# Nanobody mutations at the surface of a carrier domain-containing protein

The target is a carrier domain-containing protein from Eubacteriales.

Target sequence: MIEQIEKNEKLDVVENEVKKAIEANLDMLYSDIRPDLDLSSINIDSMSFIKICASLETTFNFIFDDEMLAISSFKTLEDFISYVKSRAQI

Starting nanobody, numbered sequentially like the target: EVQLVESGGGQVETGGSLRLSCQASGSILGLNLMAWFRQRPGKEREFVATINIRLDSTTYGSSVKGRFTISRDNAKSTVYLQMNSLKPEDTAVYYCYAYDGQEVSWGQGTQVTVSS

Here is the predicted structure of the unmutated complex.
């Protein structure tokens, strides 16, 4: 429990940047972008999703796996955030 | 690993203003993002504001949006948090945070106390 504060706080940064990338490329309010958001339920085209991915690659200095460049690879926003965290090694 | 030193904390009355500074040990232009977090008494550390160096964009926590402004001075390798219209619930230790693309770095924190 020694470093609980430090480790737990890392997670908010990725979530905030993912929400910001979504807000910048989709017509959604930041406050409406929740972890349980079903990504298949939003009307997102492939170009908008690619732009979101590209902004996260730039922010976190990694490259998406090819099979993960489709929104259908993720069920919820939480799944997408978890993938980004695993790639950014935060 | 980048070293971060916060300053500018102190005591201020409700409605007052403070500006926090976070100086990085090297150029911030090489960083991916910097942020401010805070830990209020008896609470877990929470997000306050982010400045994304790569995208030149900012994000704010809902409780501080419209009152706090994050900014930077690249020449001084410093990120600022301008805190206006302070409330007692803003009382906390404020921590600077940086991500350089590989590692996360935290400052030691600076105390902000907002009195009634």
């Amino acid at each position: 429990m020694i470093e609980q504060i430090e480790k737990n706080e890392k997670l908010d940064v990725v979530e905030n940047e993912v929400k910001k990338a979504i807000e910048a490329n989709l017509d959604m309010l930041y406050s409406d972008i929740r972890p349980d958001l079903d990504l298949s339920s939003i009307n997102i085209d492939s170009m908008s999703f690619i732009k979101i991915c590209a902004s996260l690659e730039t922010t976190f200095n990694f490259i998406f796996d090819d099979e993960m460049l489709a929104i259908s690879s993720f069920k919820t926003l939480e799944d997408f955030i978890s993938y980004v965290k695993s790639r950014a090694q935060i | 690993e980048v070293q971060l030193v916060e300053s500018g904390g102190g005591q201020v009355e409700t409605g007052g203003s403070l500006r926090l500074s976070c100086q990085a040990s090297g150029s911030i232009l090489g960083l991916n993002l910097m942020a401010w977090f805070r830990q209020r008494p008896g609470k877990e550390r929470e997000f306050v504001a982010t400045i994304n160096i790569r995208l030149d964009s900012t994000t704010y926590g809902s409780s501080v949006k419209g009152r706090f402004t994050i900014s930077r001075d690249n020449a001084k390798s410093t990120v600022y948090l301008q805190m206006n219209s302070l409330k007692p619930e803003d009382t906390a230790v404020y921590y600077c945070y940086a991500y350089d693309g590989q590692e996360v770095s935290w400052g030691q924190g600076t105390q902000v106390t907002v009195s009634s």

All structures and outcomes here come from computational prediction, not from experiment.

## Asn32→Gln, Leu55→Ile and Ser57→Arg

This variant is predicted to bind worse than the starting design, which remains the running best. In the starting nanobody, Asn32 in CDR1 hydrogen-bonds to the backbone of target Thr59. In CDR2, Leu55 rests against target Ser55 and Thr58, while Ser57 grazes target Lys20. The variant cannot be placed reliably on the target, so its contacts are unknown, but glutamine's extra methylene may push the amide out of hydrogen-bonding position.

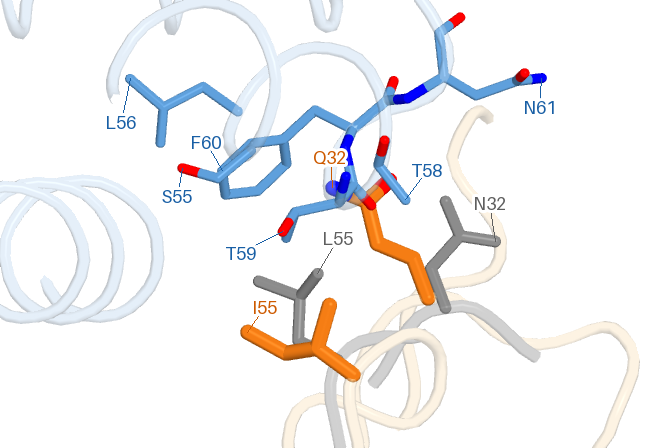
Asn32→Gln and Leu55→Ile on the earlier pose, with old side chains gray, new ones orange and target residues, including Ser55, Thr58 and Thr59, blue. Each close-up shows one of several predicted models, with close polar atoms joined by dashes; the discussion ignores those that don't recur across predictions.

## Leu33→Glu and Gly101→His

The pair scores far below the running best. Leu33 in CDR1 lies among target Val13, Glu17, Thr59 and Phe60, whereas Gly101 in CDR3 only brushes target Phe60 and Asn61. No dependable pose emerges. A glutamate would plausibly suffer twice here, by burying its charge against nonpolar side chains and by approaching target Glu17.

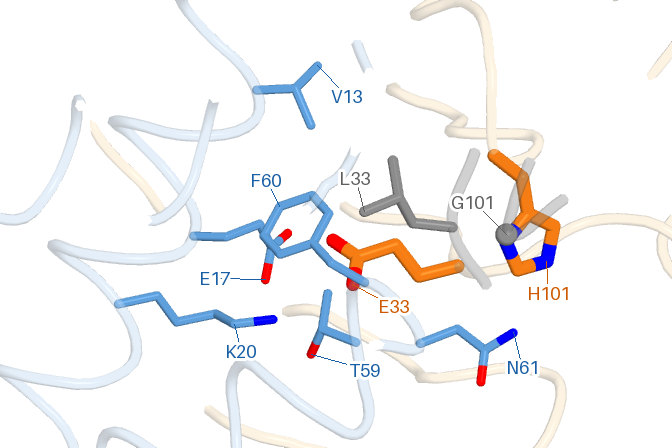
Leu33→Glu and Gly101→His with target Val13, Glu17, Phe60 and Asn61.

## Asn32→Asp and Tyr99→Arg

These mutations are predicted to diminish binding sharply. Tyr99 in CDR3 packs against target Phe60 and Ile90 and hydrogen-bonds to the backbone of target Ala88. The new arrangement is uncertain, but arginine would bring charge to that nonpolar patch, and aspartate lacks the amide with which Asn32 can donate a hydrogen bond.

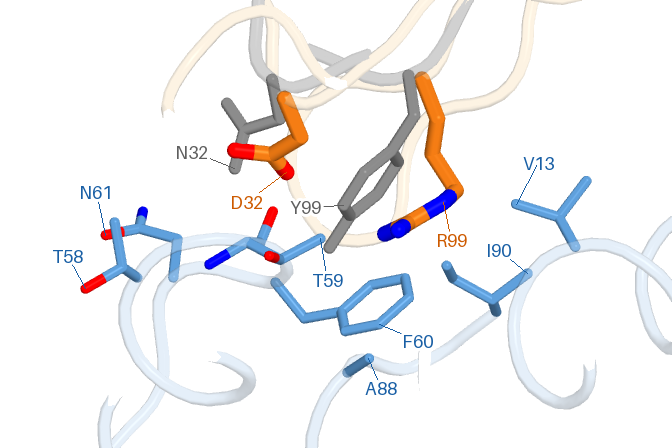
Tyr99→Arg and Asn32→Asp on the earlier pose, near target Thr59, Phe60 and Ile90.

## Leu33→Tyr and Tyr97→Phe

Predicted binding is much worse with this pair. Leu33 and the CDR3 residue Tyr97 both touch target Val13 in the running best. A tyrosine may be too bulky for the leucine's space, although without a trustworthy pose the loss of the Tyr97 hydroxyl cannot be dismissed.

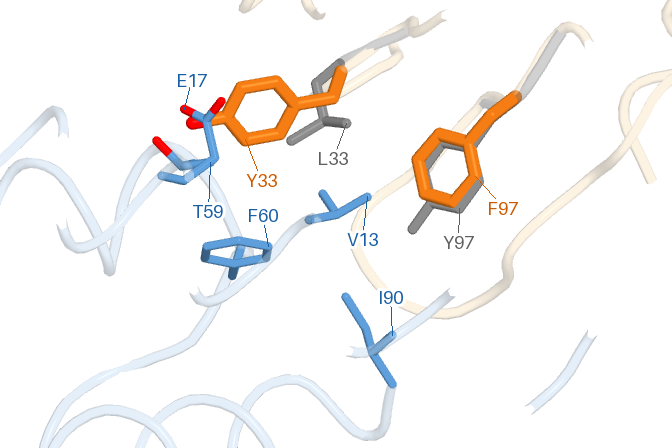
Leu33→Tyr and Tyr97→Phe on the earlier pose, near target Val13, Glu17 and Phe60.

## Ser57→Ile and Tyr99→Met

This variant scores far below the running best, and its placement is unresolved. Ser57 hardly meets the target, so suspicion falls more on the loss of Tyr99. Methionine is hydrophobic, but its flexible chain may be a poor substitute for a flat ring against target Phe60 and Ile90.

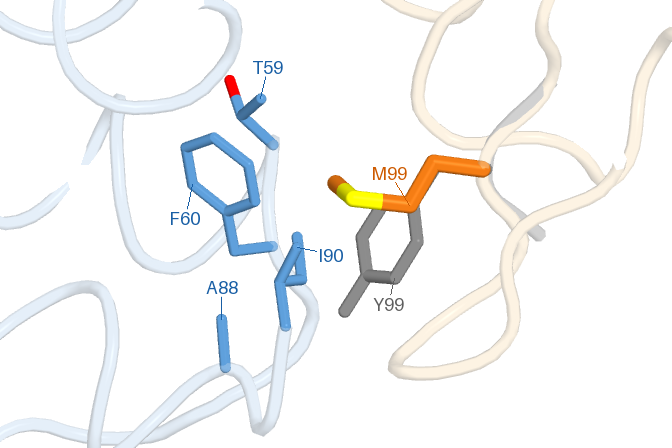
Tyr99→Met on the earlier pose, beside target Phe60, Ala88 and Ile90.

## Ser57→Gly, Thr58→Glu and Val104→Thr

Together these score about level with the running best and are not carried forward. The nanobody adopts a different pose. Its residue 58 gives up a backbone hydrogen bond to target Lys20 and skims target Ile63 and Asp66, with Gly57 also just reaching Ile63. Residue 104 in CDR3 moves from the edge of target Ile90 to pack against target Lys51. The tie therefore says little about how these side chains suit the original site.

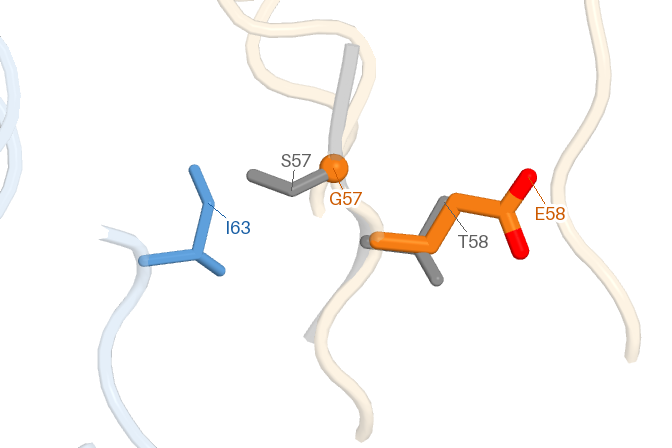
Thr58→Glu and Ser57→Gly near target Ile63, with the old binder laid onto the new pose.

## Thr50→Gly and Gly101→Met

The two mutations are predicted to diminish binding. Beforehand, Thr50 in CDR2 lightly touches target Glu17, and Gly101 sits at the edge of target Phe60 and Asn61. These marginal contacts do not explain the decline, and the variant offers no reliable structure to inspect.

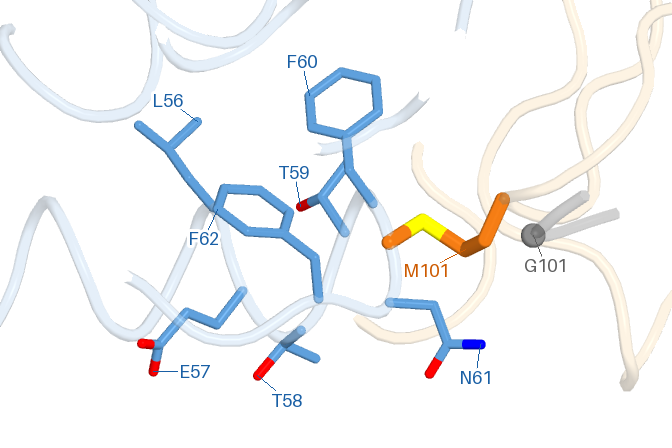
Gly101→Met on the earlier pose, beside target residues Leu56 to Phe62.

## Arg54→Lys and Thr59→Tyr

This CDR2 pair scores below the running best. Binder Arg54 lies against target Thr58, and binder Thr59 against target Tyr30. The new contacts cannot be assigned. Since lysine preserves the positive charge, a poorer fit in shape at either position is the likelier cause.

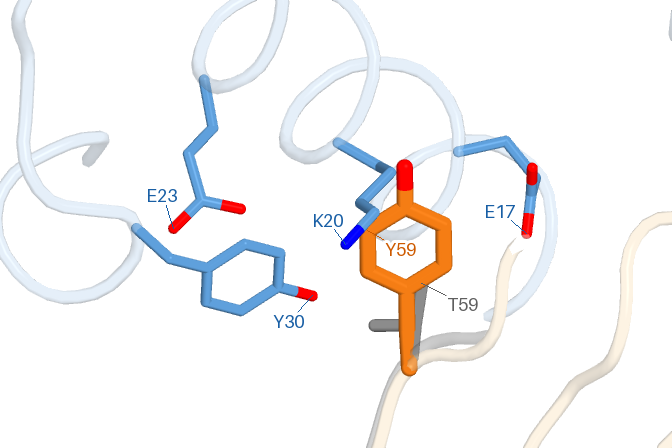
Thr59→Tyr on the earlier pose, near target Lys20, Glu23 and Tyr30.

## Tyr97→Phe and Tyr99→Gly

With both tyrosines replaced, the nanobody is predicted to bind far worse and finds no convincing pose. Phenylalanine retains a ring that could meet target Val13, but glycine leaves nothing to cover target Phe60 and Ile90, which is probably the greater loss.

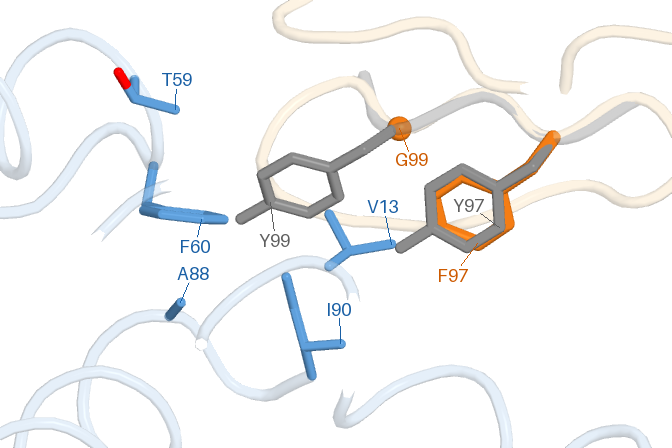
Tyr99→Gly and Tyr97→Phe on the earlier pose, near target Val13, Phe60 and Ile90.

## Leu33→Ser and Tyr97→Val

This combination scores far below the running best, still the starting design. Both mutations shrink side chains that meet target Val13, and serine also adds polarity. Although the resulting geometry is uncertain, a loss of hydrophobic packing would account for the drop.

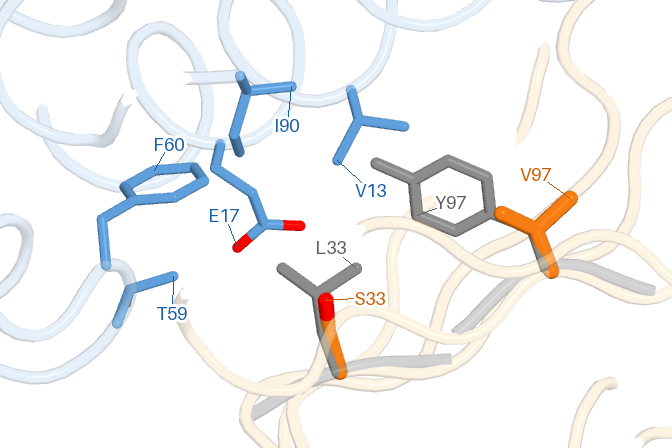
Leu33→Ser and Tyr97→Val on the earlier pose, near target Val13, Glu17 and Phe60.

## Asn32→His, Arg54→Ser and Thr59→Glu

The triple variant is predicted to bind worse. The original residues contact target Thr59, Thr58 and Tyr30, respectively, and their replacements cannot be located with confidence. A disturbed hydrogen bond at binder position 32, reduced packing at 54 or the new charge at 59 could each contribute.

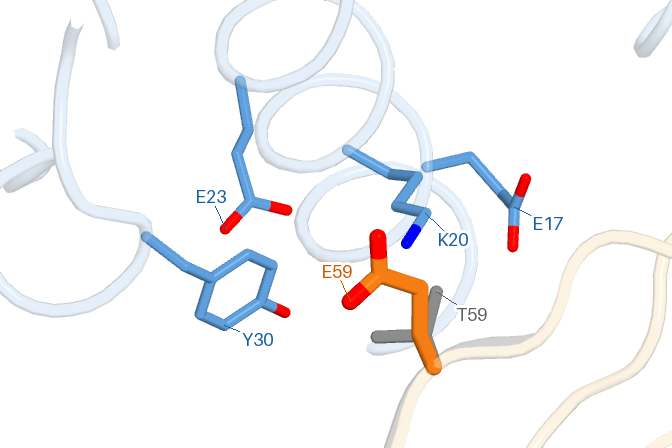
Thr59→Glu on the earlier pose, near target Lys20, Glu23 and Tyr30.

## Arg54→Ile, Ser57→Thr and Tyr99→Phe

These mutations are predicted to boost binding, and all three enter the running best. Ile54 takes over the contact with target Thr58, and Thr57 still only grazes target Lys20. Phe99 keeps the packing against target Phe60 and Ile90 while losing the hydrogen bond to Ala88, which suggests that the ring matters more than the hydroxyl.

Elsewhere, Thr50 gains a hydrogen bond to target Glu17, the Gly101 backbone gains one to target Asn61, and Val104 settles against target Ile90. In exchange, Leu33 eases away from target Glu17 and Leu55 from target Thr58, and binder Thr58 loses its backbone bond to target Lys20. No single mutation can be credited with the net gain.

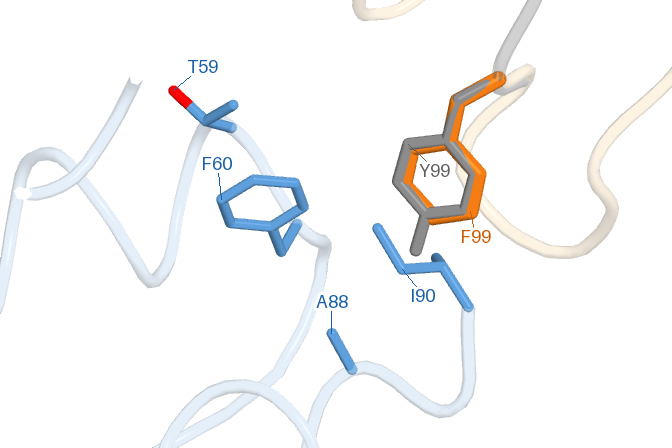
Tyr99→Phe beside target Phe60, Ala88 and Ile90, with the old binder laid onto the new pose.

## Asn52→Tyr and Thr57→Arg

The pair scores far below the new running best. Asn52 in CDR2 hydrogen-bonds to both target Glu17 and Thr59, a bridge that a much larger tyrosine is unlikely to reproduce. Arg57 might also be repelled by target Lys20, though no credible pose is available to check either idea.

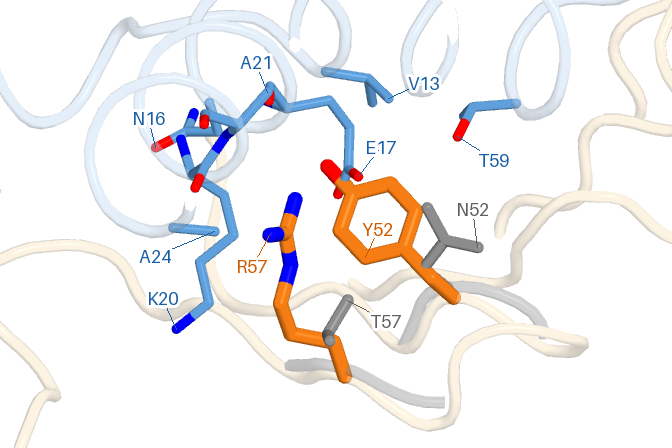
Asn52→Tyr and Thr57→Arg on the earlier pose, near target Glu17, Lys20 and Thr59.

## Leu55→Phe and Phe99→Asp

This variant is predicted to bind much worse, with no well-defined pose. Leu55 now makes only glancing contact with target Ser55 and Thr59, whereas Phe99 covers target Phe60 and Ile90. Exchanging that ring for a small carboxylate is the likelier cause, and may mask any effect of Phe55.

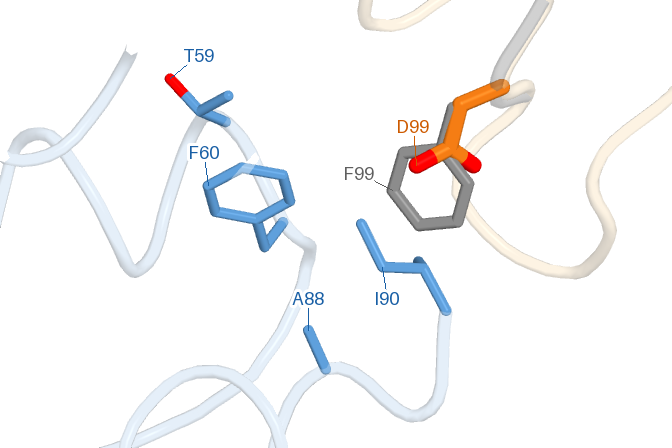
Phe99→Asp on the earlier pose, beside target Phe60, Ala88 and Ile90.

## Gly30→Asn and Thr58→Glu

This pair scores above the running best and is carried forward. Residue 30 in CDR1 has no persistent target contact before or after, and Glu58, like the threonine it replaces, merely brushes target Lys20. Packing is gained elsewhere, between framework Arg45 and target Glu9 and between Phe99 and target Gln89. The mutated residues' own contacts do not explain the improvement.

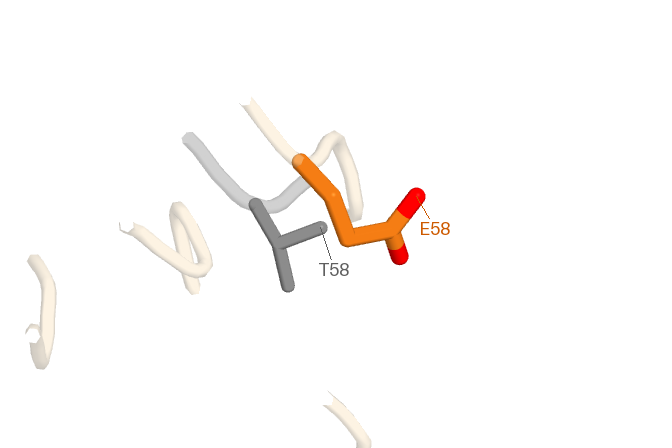
Thr58→Glu, with no target residue close enough to be drawn.

## Leu55→Tyr and Glu58→Leu

The variant is predicted to bind better and becomes the running best. Tyr55 packs against target Ser55 and Thr58, on a helix that the leucine was scarcely reaching, perhaps because the larger ring spans the gap. Leu58 restores the hydrogen bond to target Lys20, but through its backbone, so the role of its side chain is unclear. Leu33 also gains packing against target Glu17 and Thr59. Either mutation could underlie the improvement.

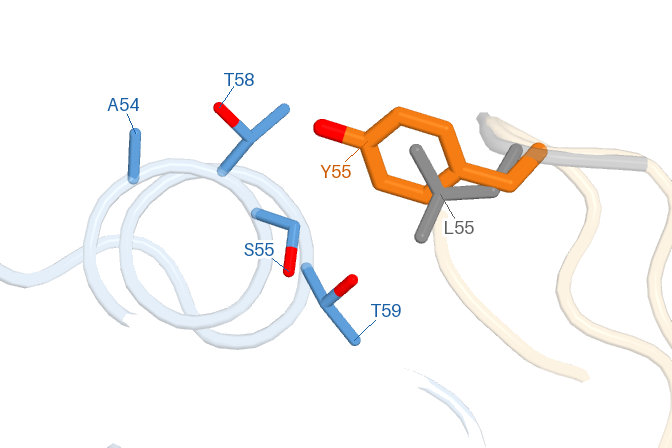
Leu55→Tyr with target Ala54, Ser55, Thr58 and Thr59.

## Tyr55→Gln, Thr57→Asp and Gln102→Tyr

These three mutations are predicted to diminish binding. Gln55 keeps the contact with target Ser55 but loses target Thr58. Asp57 packs against target Lys20, as Thr57 does in the running best, yet brings its negative charge close to target Glu17. Residue 102 in CDR3 stays at the fringe of target Asn61 and Gln89. Reduced packing and charge repulsion plausibly outweigh the packing that Asn52 gains against target Glu17.

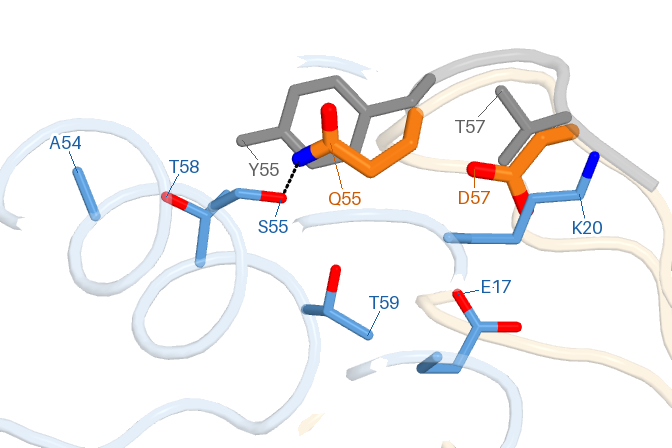
Tyr55→Gln and Thr57→Asp with target Glu17, Lys20, Ser55 and Thr58.

## Asn32→Ser and Tyr55→Ser

The double serine variant scores far below the running best. Asn32 by now hydrogen-bonds to the backbone of target Thr58 and Thr59, while Tyr55 covers target Ser55 and Thr58. The variant's placement is uncertain, but serine is probably too short to fill either role.

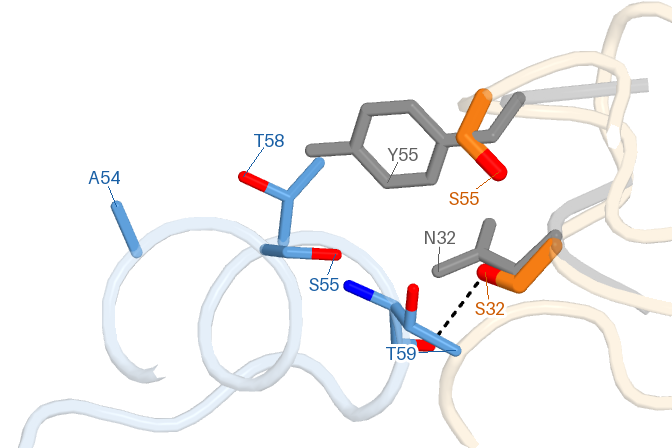
Asn32→Ser and Tyr55→Ser with target Ser55, Thr58 and Thr59.

## The combined mutations and what the target favors

The best design overall carries Gly30→Asn, Arg54→Ile, Leu55→Tyr, Ser57→Thr, Thr58→Leu and Tyr99→Phe. It is predicted to bind far better than the starting nanobody, with moderate confidence in the modelled interface.

Final sequence: EVQLVESGGGQVETGGSLRLSCQASGSILNLNLMAWFRQRPGKEREFVATINIIYDTLTYGSSVKGRFTISRDNAKSTVYLQMNSLKPEDTAVYYCYAFDGQEVSWGQGTQVTVSS

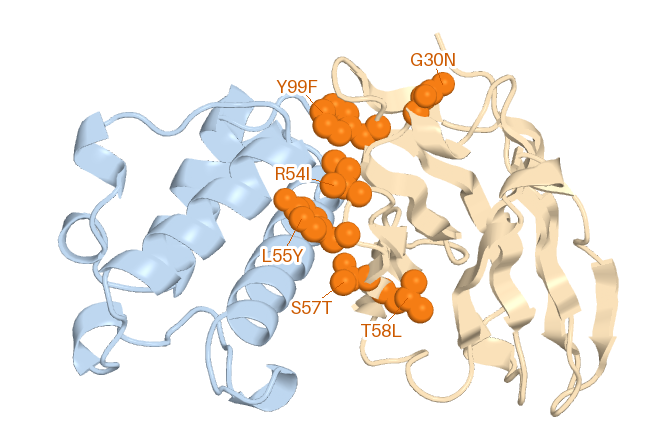
The final complex, with the target pale blue, the binder pale orange and side chains that differ from the start as orange spheres.

Because mutations always come in groups, preferences at single positions are inferences. The predictions favor a hydrophobic center, with an aromatic ring at binder position 99 against target Phe60 and Ile90, leucine at 33 against target Thr59 and Phe60, and Tyr97 against target Val13. Framework Phe37, Arg45, Phe47 and Trp106, none of them varied, extend the packing along target Glu9 to Asn16.

Around this center, the predictions favor compact hydrogen-bonding residues: Asn32 for the target backbone at Thr58 and Thr59, Thr50 and Asn52 for target Glu17, and Gly101, through its backbone, for target Asn61. In CDR2 they favor Ile54 and Tyr55 against target Thr58, and a neutral threonine at 57 beside target Lys20.

The modelled results argue against removing the ring at binder position 99, charging or resizing Leu33, replacing Asn32 or Asn52, exchanging Tyr55 for a smaller polar residue, and placing either charge at 57, close to target Glu17 and Lys20.